Mutational analysis of a nanobody against a DUF448 domain-containing protein

The target is a DUF448 domain-containing protein from an Actinomycetota bacterium.

Target sequence: MSVTRMCVGCRNRSTTDSLIRVVCEDLQVIVDRNRTHGGRGAYVHCNLECVQSAAIRKALPRALRVSALLDLQALIAYVTQESEVINR

Starting nanobody, numbered sequentially rather than by an antibody scheme: QVQLQESGGGLVQAGGSLRLSCAASGTTISSIDVGWYRQAPGKQREWVAGILSGGLIAYADFVKGRFTISRDNAKNTVFLQMNSLKPEDTAVYYCNRLPLKPGGPIEPWGKGTQVTVSS

Predicted starting complex, target first:
């Protein structure tokens, strides 16, 4: 039975198999693919709907405990390109 | 029916600039996630840049600050400003809706707009 986490976008709990872990590095939200990053992490579904919801609600700065504006470019690019690979 | 139409391609010299347009009909451009893609001869189509309905923007790594995606709601159009063009940017450029979810529906591709960059 897999561990469950809350998606910061949709606020639903899911198994970690369907979620991506993200961390903050240099005020950028980075995907922690191997879950080896030791810092504070958050979880979000790997789709643009959940990423946009998290951004609108400003859930990522709160979950990552950062008091500054975060750059989401890398996260959006990752999710977009993962969707393109699967849809091929 | 939602339709997206590409325009603005052409022939330019290396180092030059072009602005591509993706004009929407049948929907408000700000209600959809839009991406630019390109396909060079003999290569697979690849994502270039995206602008989400909420205004968030992302670029593929190869863009390296040379391209800028933007949206003009009054014209119901998404633009791709391409600067510092290289011969490697030669391709047919397409705009389409970004998929909301992996495996989700994909709209048919348009005819695209040819960009040719000469040395």
């Amino acid at each position: 039975m897999s561990v469950t986490r809350m998606c910061v976008g949709c606020r639903n709990r899911s198994t970690t198999d369907s979620l991506i872990r993200v961390v903050c590095e240099d005020l950028q939200v980075i995907v922690d693919r191997n879950r080896t990053h030791g810092g504070r992490g958050a979880y979000v579904h790997c789709n643009l709907e959940c990423v946009q919801s998290a951004a609108i609600r400003k859930a990522l700065p709160r979950a990552l405990r950062v008091s500054a504006l975060l750059d989401l470019q890398a996260l959006i690019a990752y999710v977009t390109q993962e969707s393109e690979v699967i849809n091929r | 029916q939602v339709q997206l139409q590409e325009s603005g391609g052409g022939l330019v010299q290396a180092g030059g600039s072009l602005r591509l347009s993706c004009a929407a009909s049948g929907t408000t451009i700000s209600s959809i996630d839009v991406g630019w893609y390109r396909q060079a001869p003999g290569k697979q189509r690849e994502w270039v840049a995206g602008i989400l309905s909420g205004g968030l923007i992302a670029y593929a790594d190869f863009v390296k600050g040379r391209f800028t995606i933007s949206r003009d709601n009054a014209k119901n159009t998404v633009f791709l400003q391409m600067n510092s063009l290289k011969p490697e940017d030669t391709a047919v450029y397409y705009c389409n809706r970004l998929p909301l979810k992996p495996g989700g529906p994909i709209e048919p591709w348009g005819k695209g707009t040819q960009v040719t960059v000469s040395s």

All structures and outcomes described here are computed predictions, unverified by measurement.

The first trial combines L98Q and G104A in the binder's CDR3, where Leu98 rests against target Leu48 and Gly104 grazes target Asn87. With these mutations, the binder is predicted to grip about as well as before, so the starting design remains the parent, the best design so far. Gln98 still meets target Leu48, and Ala104 makes no lasting contact. The methylene groups of glutamine may stand in for part of the leucine.

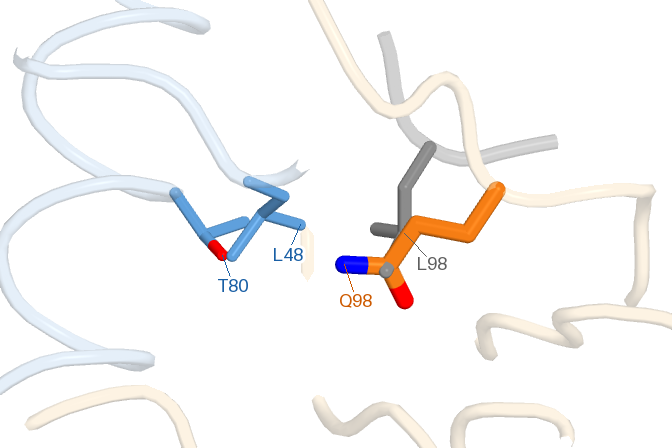
L98Q beside target Leu48 and Thr80, with the old side chain gray, the new one orange and target residues blue. Only one of the repeated predictions is pictured each time, with dashes for its possible hydrogen bonds; a bond that most other predictions lack is treated as absent in the text.

P102F replaces a CDR3 proline that lies against target Asn47, Ser83 and Ile86. Swapping in phenylalanine is expected to leave a far weaker binder, and the variant cannot be placed reliably on the target. The larger ring may not fit, or the loop may lose a shape that proline supports.

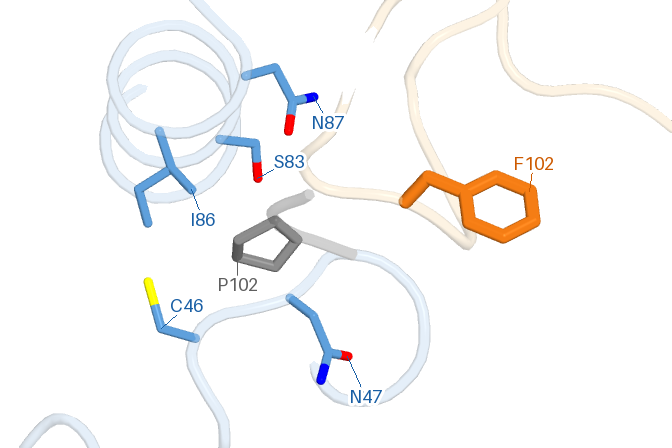
P102F laid onto the parent's pose, near target Asn47, Ser83 and Ile86.

The next trial changes the same proline by P102I and adds I57T in CDR2, where Ile57 brushes target Gln73 and Ile76. After these mutations, the computed affinity is much lower. The binder docks differently, with Ile102 against target Ala55, Leu60, Pro61 and Leu72 and its backbone bonded to that of target Leu70. Thr57 has no stable contact. The altered loop may favor another hydrophobic patch at the expense of the original fit.

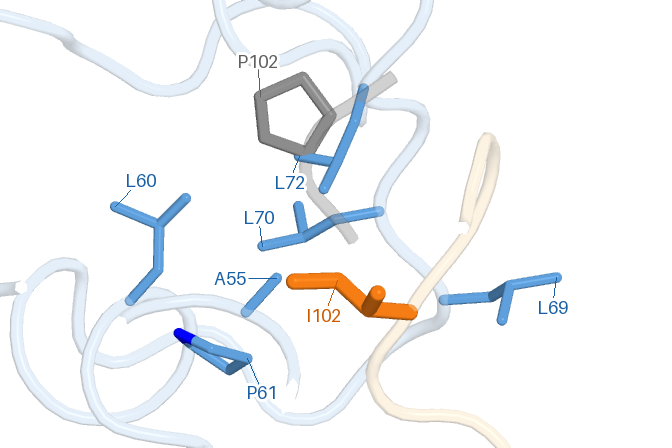
P102I among target Ala55, Leu60, Pro61, Leu70 and Leu72, with the parent laid onto the new pose.

D33Y and Y59H alter Asp33 in CDR1, which hydrogen-bonds to target Gln52, and Tyr59 in CDR2, which skims target Gln73 and Ala77. Should both be made, recognition is predicted to deteriorate sharply. Tyr33 leans on target Leu48 instead, and His59 forms a backbone hydrogen bond with target Gln73. Binder Leu56 and Ala58 lose contact with target Ile76 and Ala77, respectively, suggesting that CDR2 is less well seated.

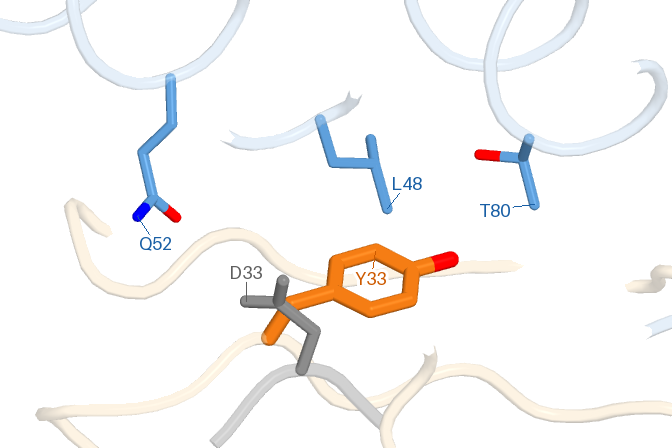
D33Y with target Leu48, Gln52 and Thr80.

A58V enlarges a CDR2 alanine nestled against Gln73, Ile76 and Ala77 on a target helix. With valine, the modelled grip is far worse, and no dependable bound arrangement emerges. The helix probably approaches too closely to admit a branched side chain.

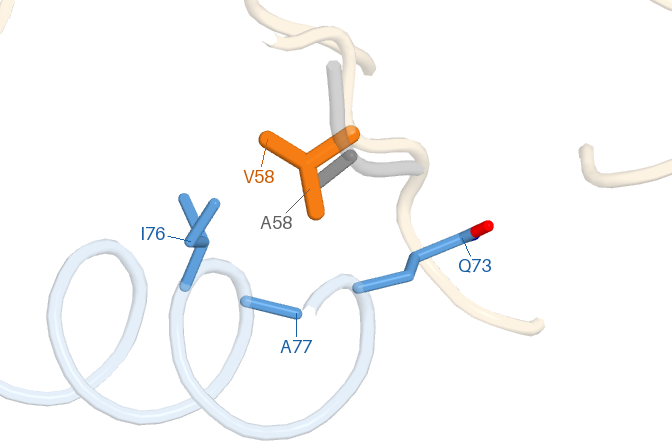
A58V facing target Gln73, Ile76 and Ala77.

L52I and G104D change Leu52 in CDR2, which spans target Leu48, Gln52 and Ile76, and the glycine near target Asn87. Swapping in this pair gives a weaker predicted binder. Ile52 retains only target Gln52, while Asp104 finds no steady partner. Moving the branch toward the backbone plausibly withdraws the side chain from its hydrophobic neighbors, although the added charge may also matter.

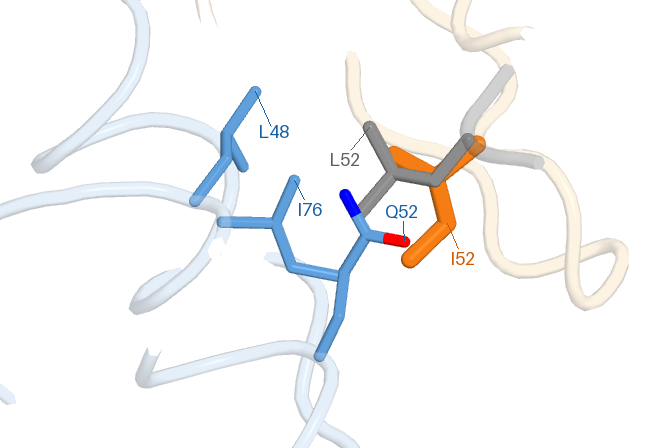
L52I with target Leu48, Gln52 and Ile76.

L52V shortens that leucine, while G103Y replaces a CDR3 glycine that makes a backbone hydrogen bond with target Asn87. After both, the expected affinity is much lower, and the binding geometry is uncertain. Valine may have too little reach, or tyrosine may distort the loop.

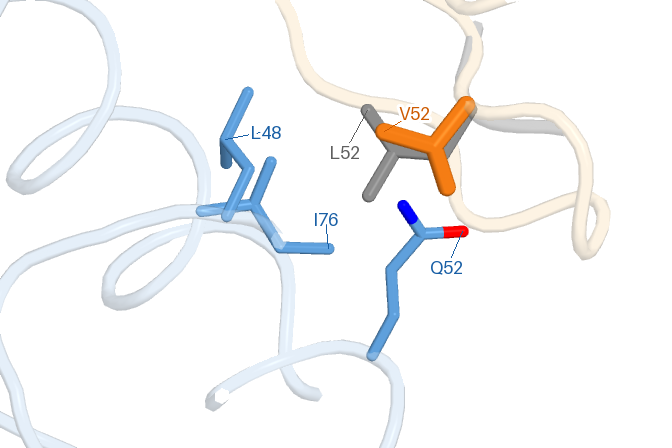
L52V laid onto the parent's pose, beside target Leu48, Gln52 and Ile76.

A58Q and L100F alter the alanine facing target Ile76 and a CDR3 leucine whose backbone bonds to that of target Leu48. Should they be introduced, modelled recognition will deteriorate greatly. No reliable complex is obtained. Crowding at binder position 58 would agree with the valine result, but Phe100 may contribute.

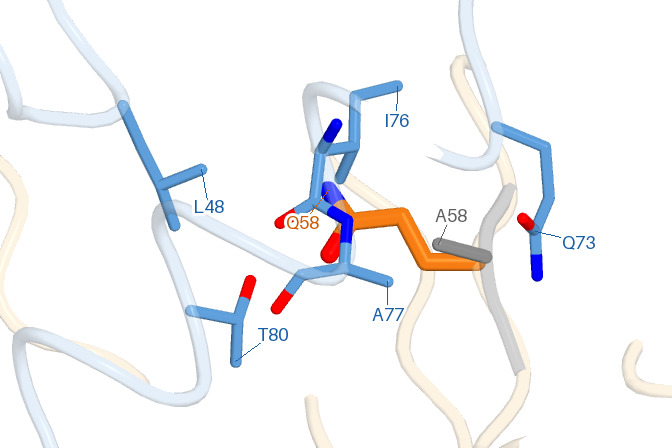
A58Q laid onto the parent's pose, near target Gln73, Ile76, Ala77 and Thr80.

L52A and S53H change CDR2 neighbors that both engage target Gln52, the leucine by packing and the serine by a hydrogen bond. With these mutations, the binder is predicted to grip far worse and has no well-defined position. Alanine probably leaves a gap, and histidine may be too large to reproduce the serine's bond.

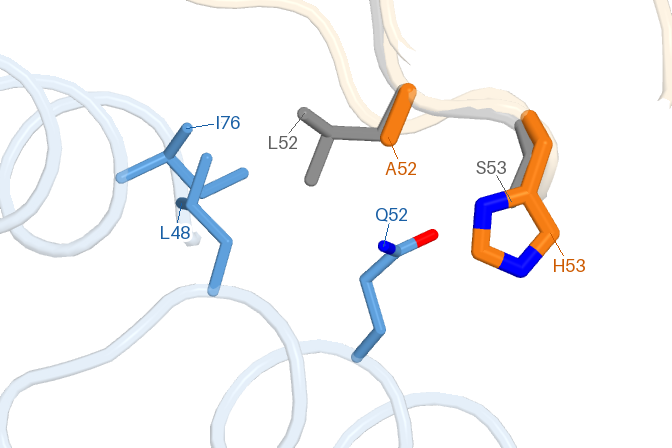
L52A and S53H laid onto the parent's pose, with target Leu48, Gln52 and Ile76.

L100H alone replaces the leucine that bonds to the backbone of target Leu48. Swapping in histidine is expected to leave about as good a binder, and the parent is retained. His100 keeps that bond and adds another to the backbone of target Glu49, while contacts elsewhere with target Asn47, Asn87 and Arg88 lapse. A position that works through its main chain may tolerate some variation in side chain.

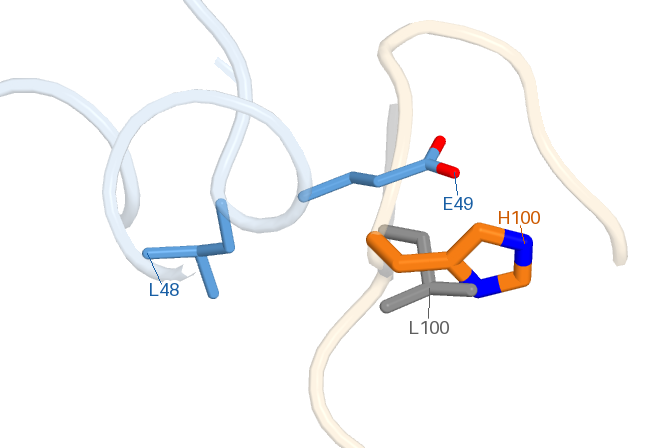
L100H beside target Leu48 and Glu49.

D33R reverses the charge next to target Gln52, and A58M lengthens the side chain facing target Ile76. After these mutations, predicted affinity is far lower, with no trustworthy placement of the binder. Methionine fits the pattern of crowding at position 58, though the arginine's effect cannot be separated.

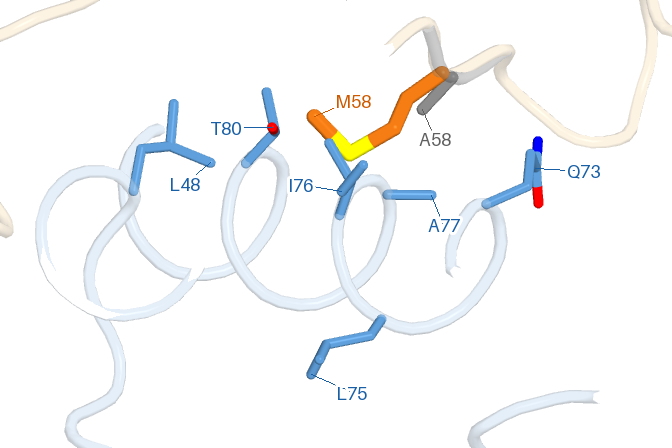
A58M laid onto the parent's pose, near target Gln73, Ile76 and Ala77.

G104N adds a polar side chain where the binder only grazes target Asn87. Should it be made, recognition is predicted to continue essentially unaltered, so the parent stays. Asn104 gains a backbone hydrogen bond with target Asn87, which may be worth little if water competes for it.

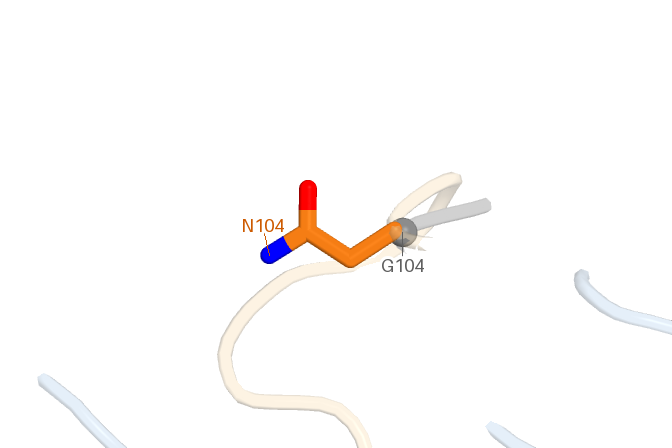
G104N, with no target residue close enough to be drawn.

G54V and P99R alter lightly engaged residues: Gly54 in CDR2 lies near target Gln52, and Pro99 in CDR3 near target Leu48, Ser83, Glu84 and Asn87. With both, the modelled grip is better, and this variant becomes the parent. Val54 reaches target Ile56, while Arg99 lies along target Ser83 and Glu84 and forms a salt bridge with the latter. These gains apparently outweigh losses that include the salt bridge from binder Lys101 to target Glu49, but neither mutation can be credited alone.

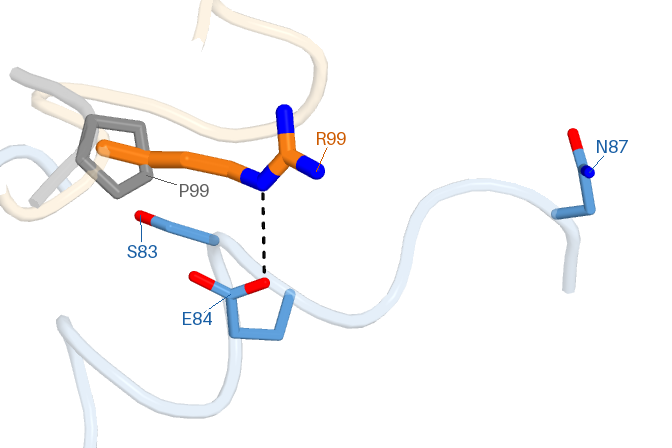
P99R with target Ser83, Glu84 and Asn87.

R99V removes that arginine from target Glu84, and G103S replaces a glycine now just touching target Ser83 and Ile86. Swapping them in leaves a much weaker predicted binder. Val99 contacts target Ser83 and Asn87, and Ser103 makes a backbone hydrogen bond with the latter. The salt bridge is gone, as is the backbone bond between binder Leu100 and target Leu48, suggesting a wider loosening of CDR3.

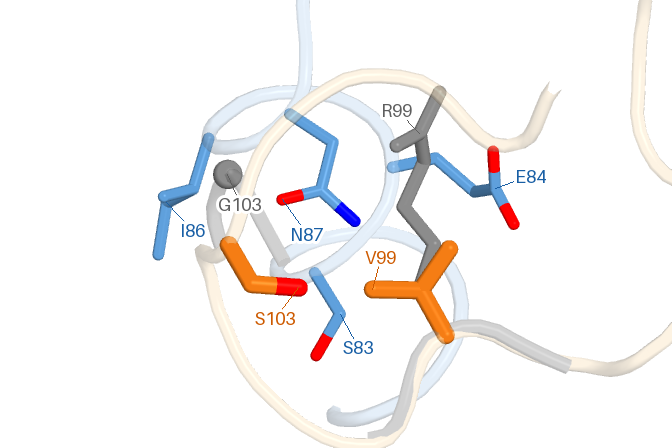
R99V and G103S with target Ser83, Glu84, Ile86 and Asn87.

I57T is next paired with P102H. Ile57 still brushes target Gln73 and Ile76, and Pro102 now rests on target Ser83. After these mutations, computed affinity is higher, and both are carried forward. Thr57 remains marginal, whereas His102 lies against target Val85 and hydrogen-bonds to its backbone, although binder Arg99 loses its salt bridge. A ring able to form hydrogen bonds may suit this site, but phenylalanine and isoleucine were tried in a different parent, and the threonine's contribution is not isolated.

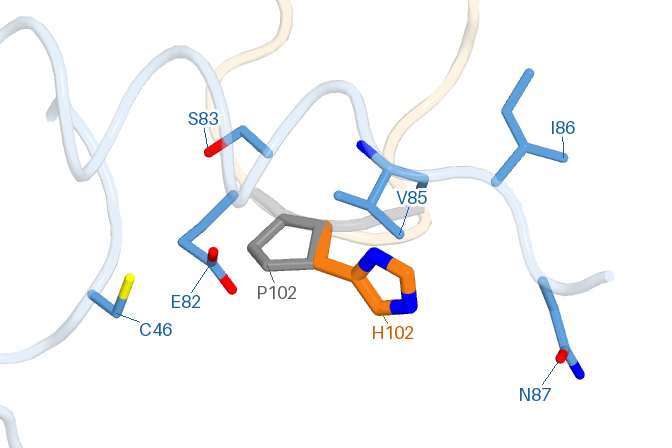
P102H near target Ser83, Val85 and Ile86.

D33F replaces the aspartate that hydrogen-bonds to target Gln52. Should it be made, recognition is predicted to improve, and the variant becomes the parent. Phe33 covers target Leu48, Glu49 and Gln52, and binder Ser53 gains a backbone hydrogen bond with that glutamine. The ring probably buries more of the helix surface, and removing a negative charge near target Glu49 may also help.

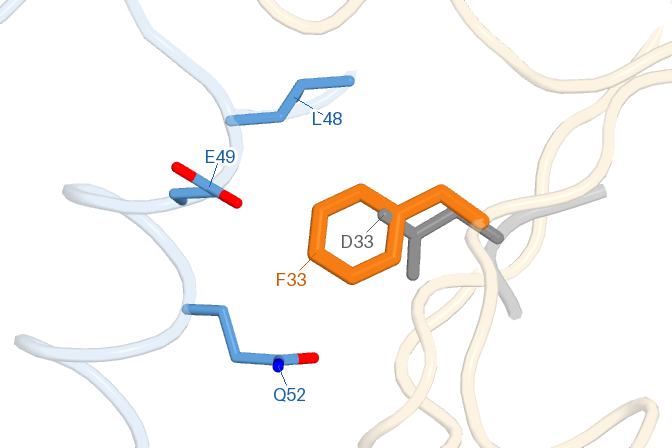
D33F with target Leu48, Glu49 and Gln52.

F33Y adds a hydroxyl to that ring, and L52W enlarges the leucine between target Leu48, Gln52 and Ile76. With this pair, the expected grip is far worse. The binder shifts: Trp52 touches target Leu48 and Ile76, but Tyr33 has no steady contact, and binder Ser53 and Val54 lose their hydrogen bonds to target Gln52. The added bulk may push CDR2 out of register.

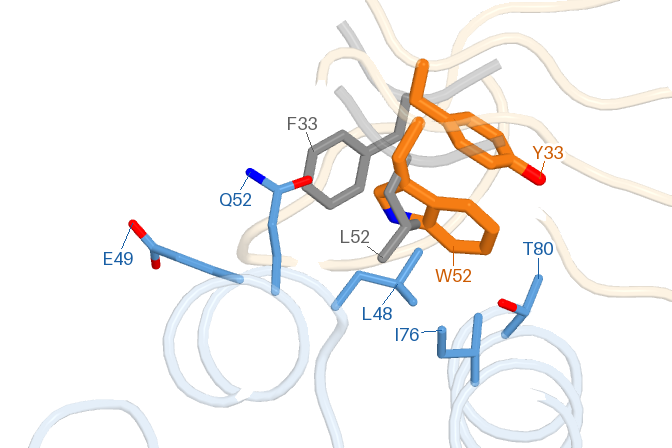
L52W and F33Y with target Leu48, Glu49, Gln52 and Ile76.

F33Y is then combined with L98K, so both mutations affect residues resting on target Leu48. Swapping them in is predicted to leave a far weaker binder. The pose shifts, Lys98 forms a salt bridge with target Glu84, and Tyr33 retains only target Leu48. Binder Leu52 loses that leucine, and Val54 loses target Gln52. The new charge pair seemingly cannot repay the disturbed packing.

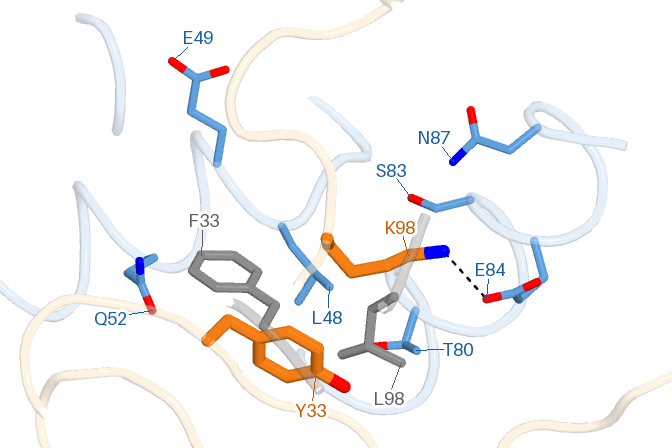
F33Y and L98K with target Leu48, Glu49, Gln52 and Glu84.

The best design overall carries D33F, G54V, I57T, P99R and P102H. It is predicted to bind far better than the starting nanobody, through a confidently modelled interface.

Final sequence: QVQLQESGGGLVQAGGSLRLSCAASGTTISSIFVGWYRQAPGKQREWVAGILSVGLTAYADFVKGRFTISRDNAKNTVFLQMNSLKPEDTAVYYCNRLRLKHGGPIEPWGKGTQVTVSS

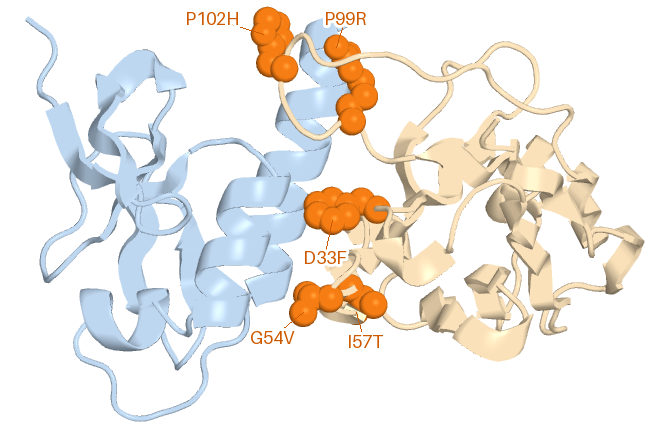
The final complex, with the target pale blue, the binder pale orange and side chains that differ from the start as orange spheres.

The predictions favor a binder that covers target Leu48 and Ile76 with well-fitted hydrophobic side chains while hydrogen-bonding to target Gln52. Binder Phe33, Leu52, Leu56 and Leu98 supply the packing, and Ser53 and the backbone of Val54 supply the bonds, with the valine also reaching target Ile56. From the framework, Trp47 lies across target Ala77, Thr80 and Gln81, and Tyr37 bonds to target Glu84. In CDR3, the long polar Arg99 engages target Ser83 and Glu84, and the Leu100 backbone holds target Leu48. Histidine is a reasonable choice at binder position 102, although its contact with target Val85 is not evident in the final complex, and position 104 offers no apparent gain.

The predictions argue most clearly against enlarging binder Ala58. Every replacement of Leu52 or Gly103, and every tyrosine at position 33, also fares poorly, though always alongside another mutation. Above all, the modelled results discourage adding a hydrogen bond or salt bridge at the cost of the close fit around target Leu48, Gln52 and Ile76.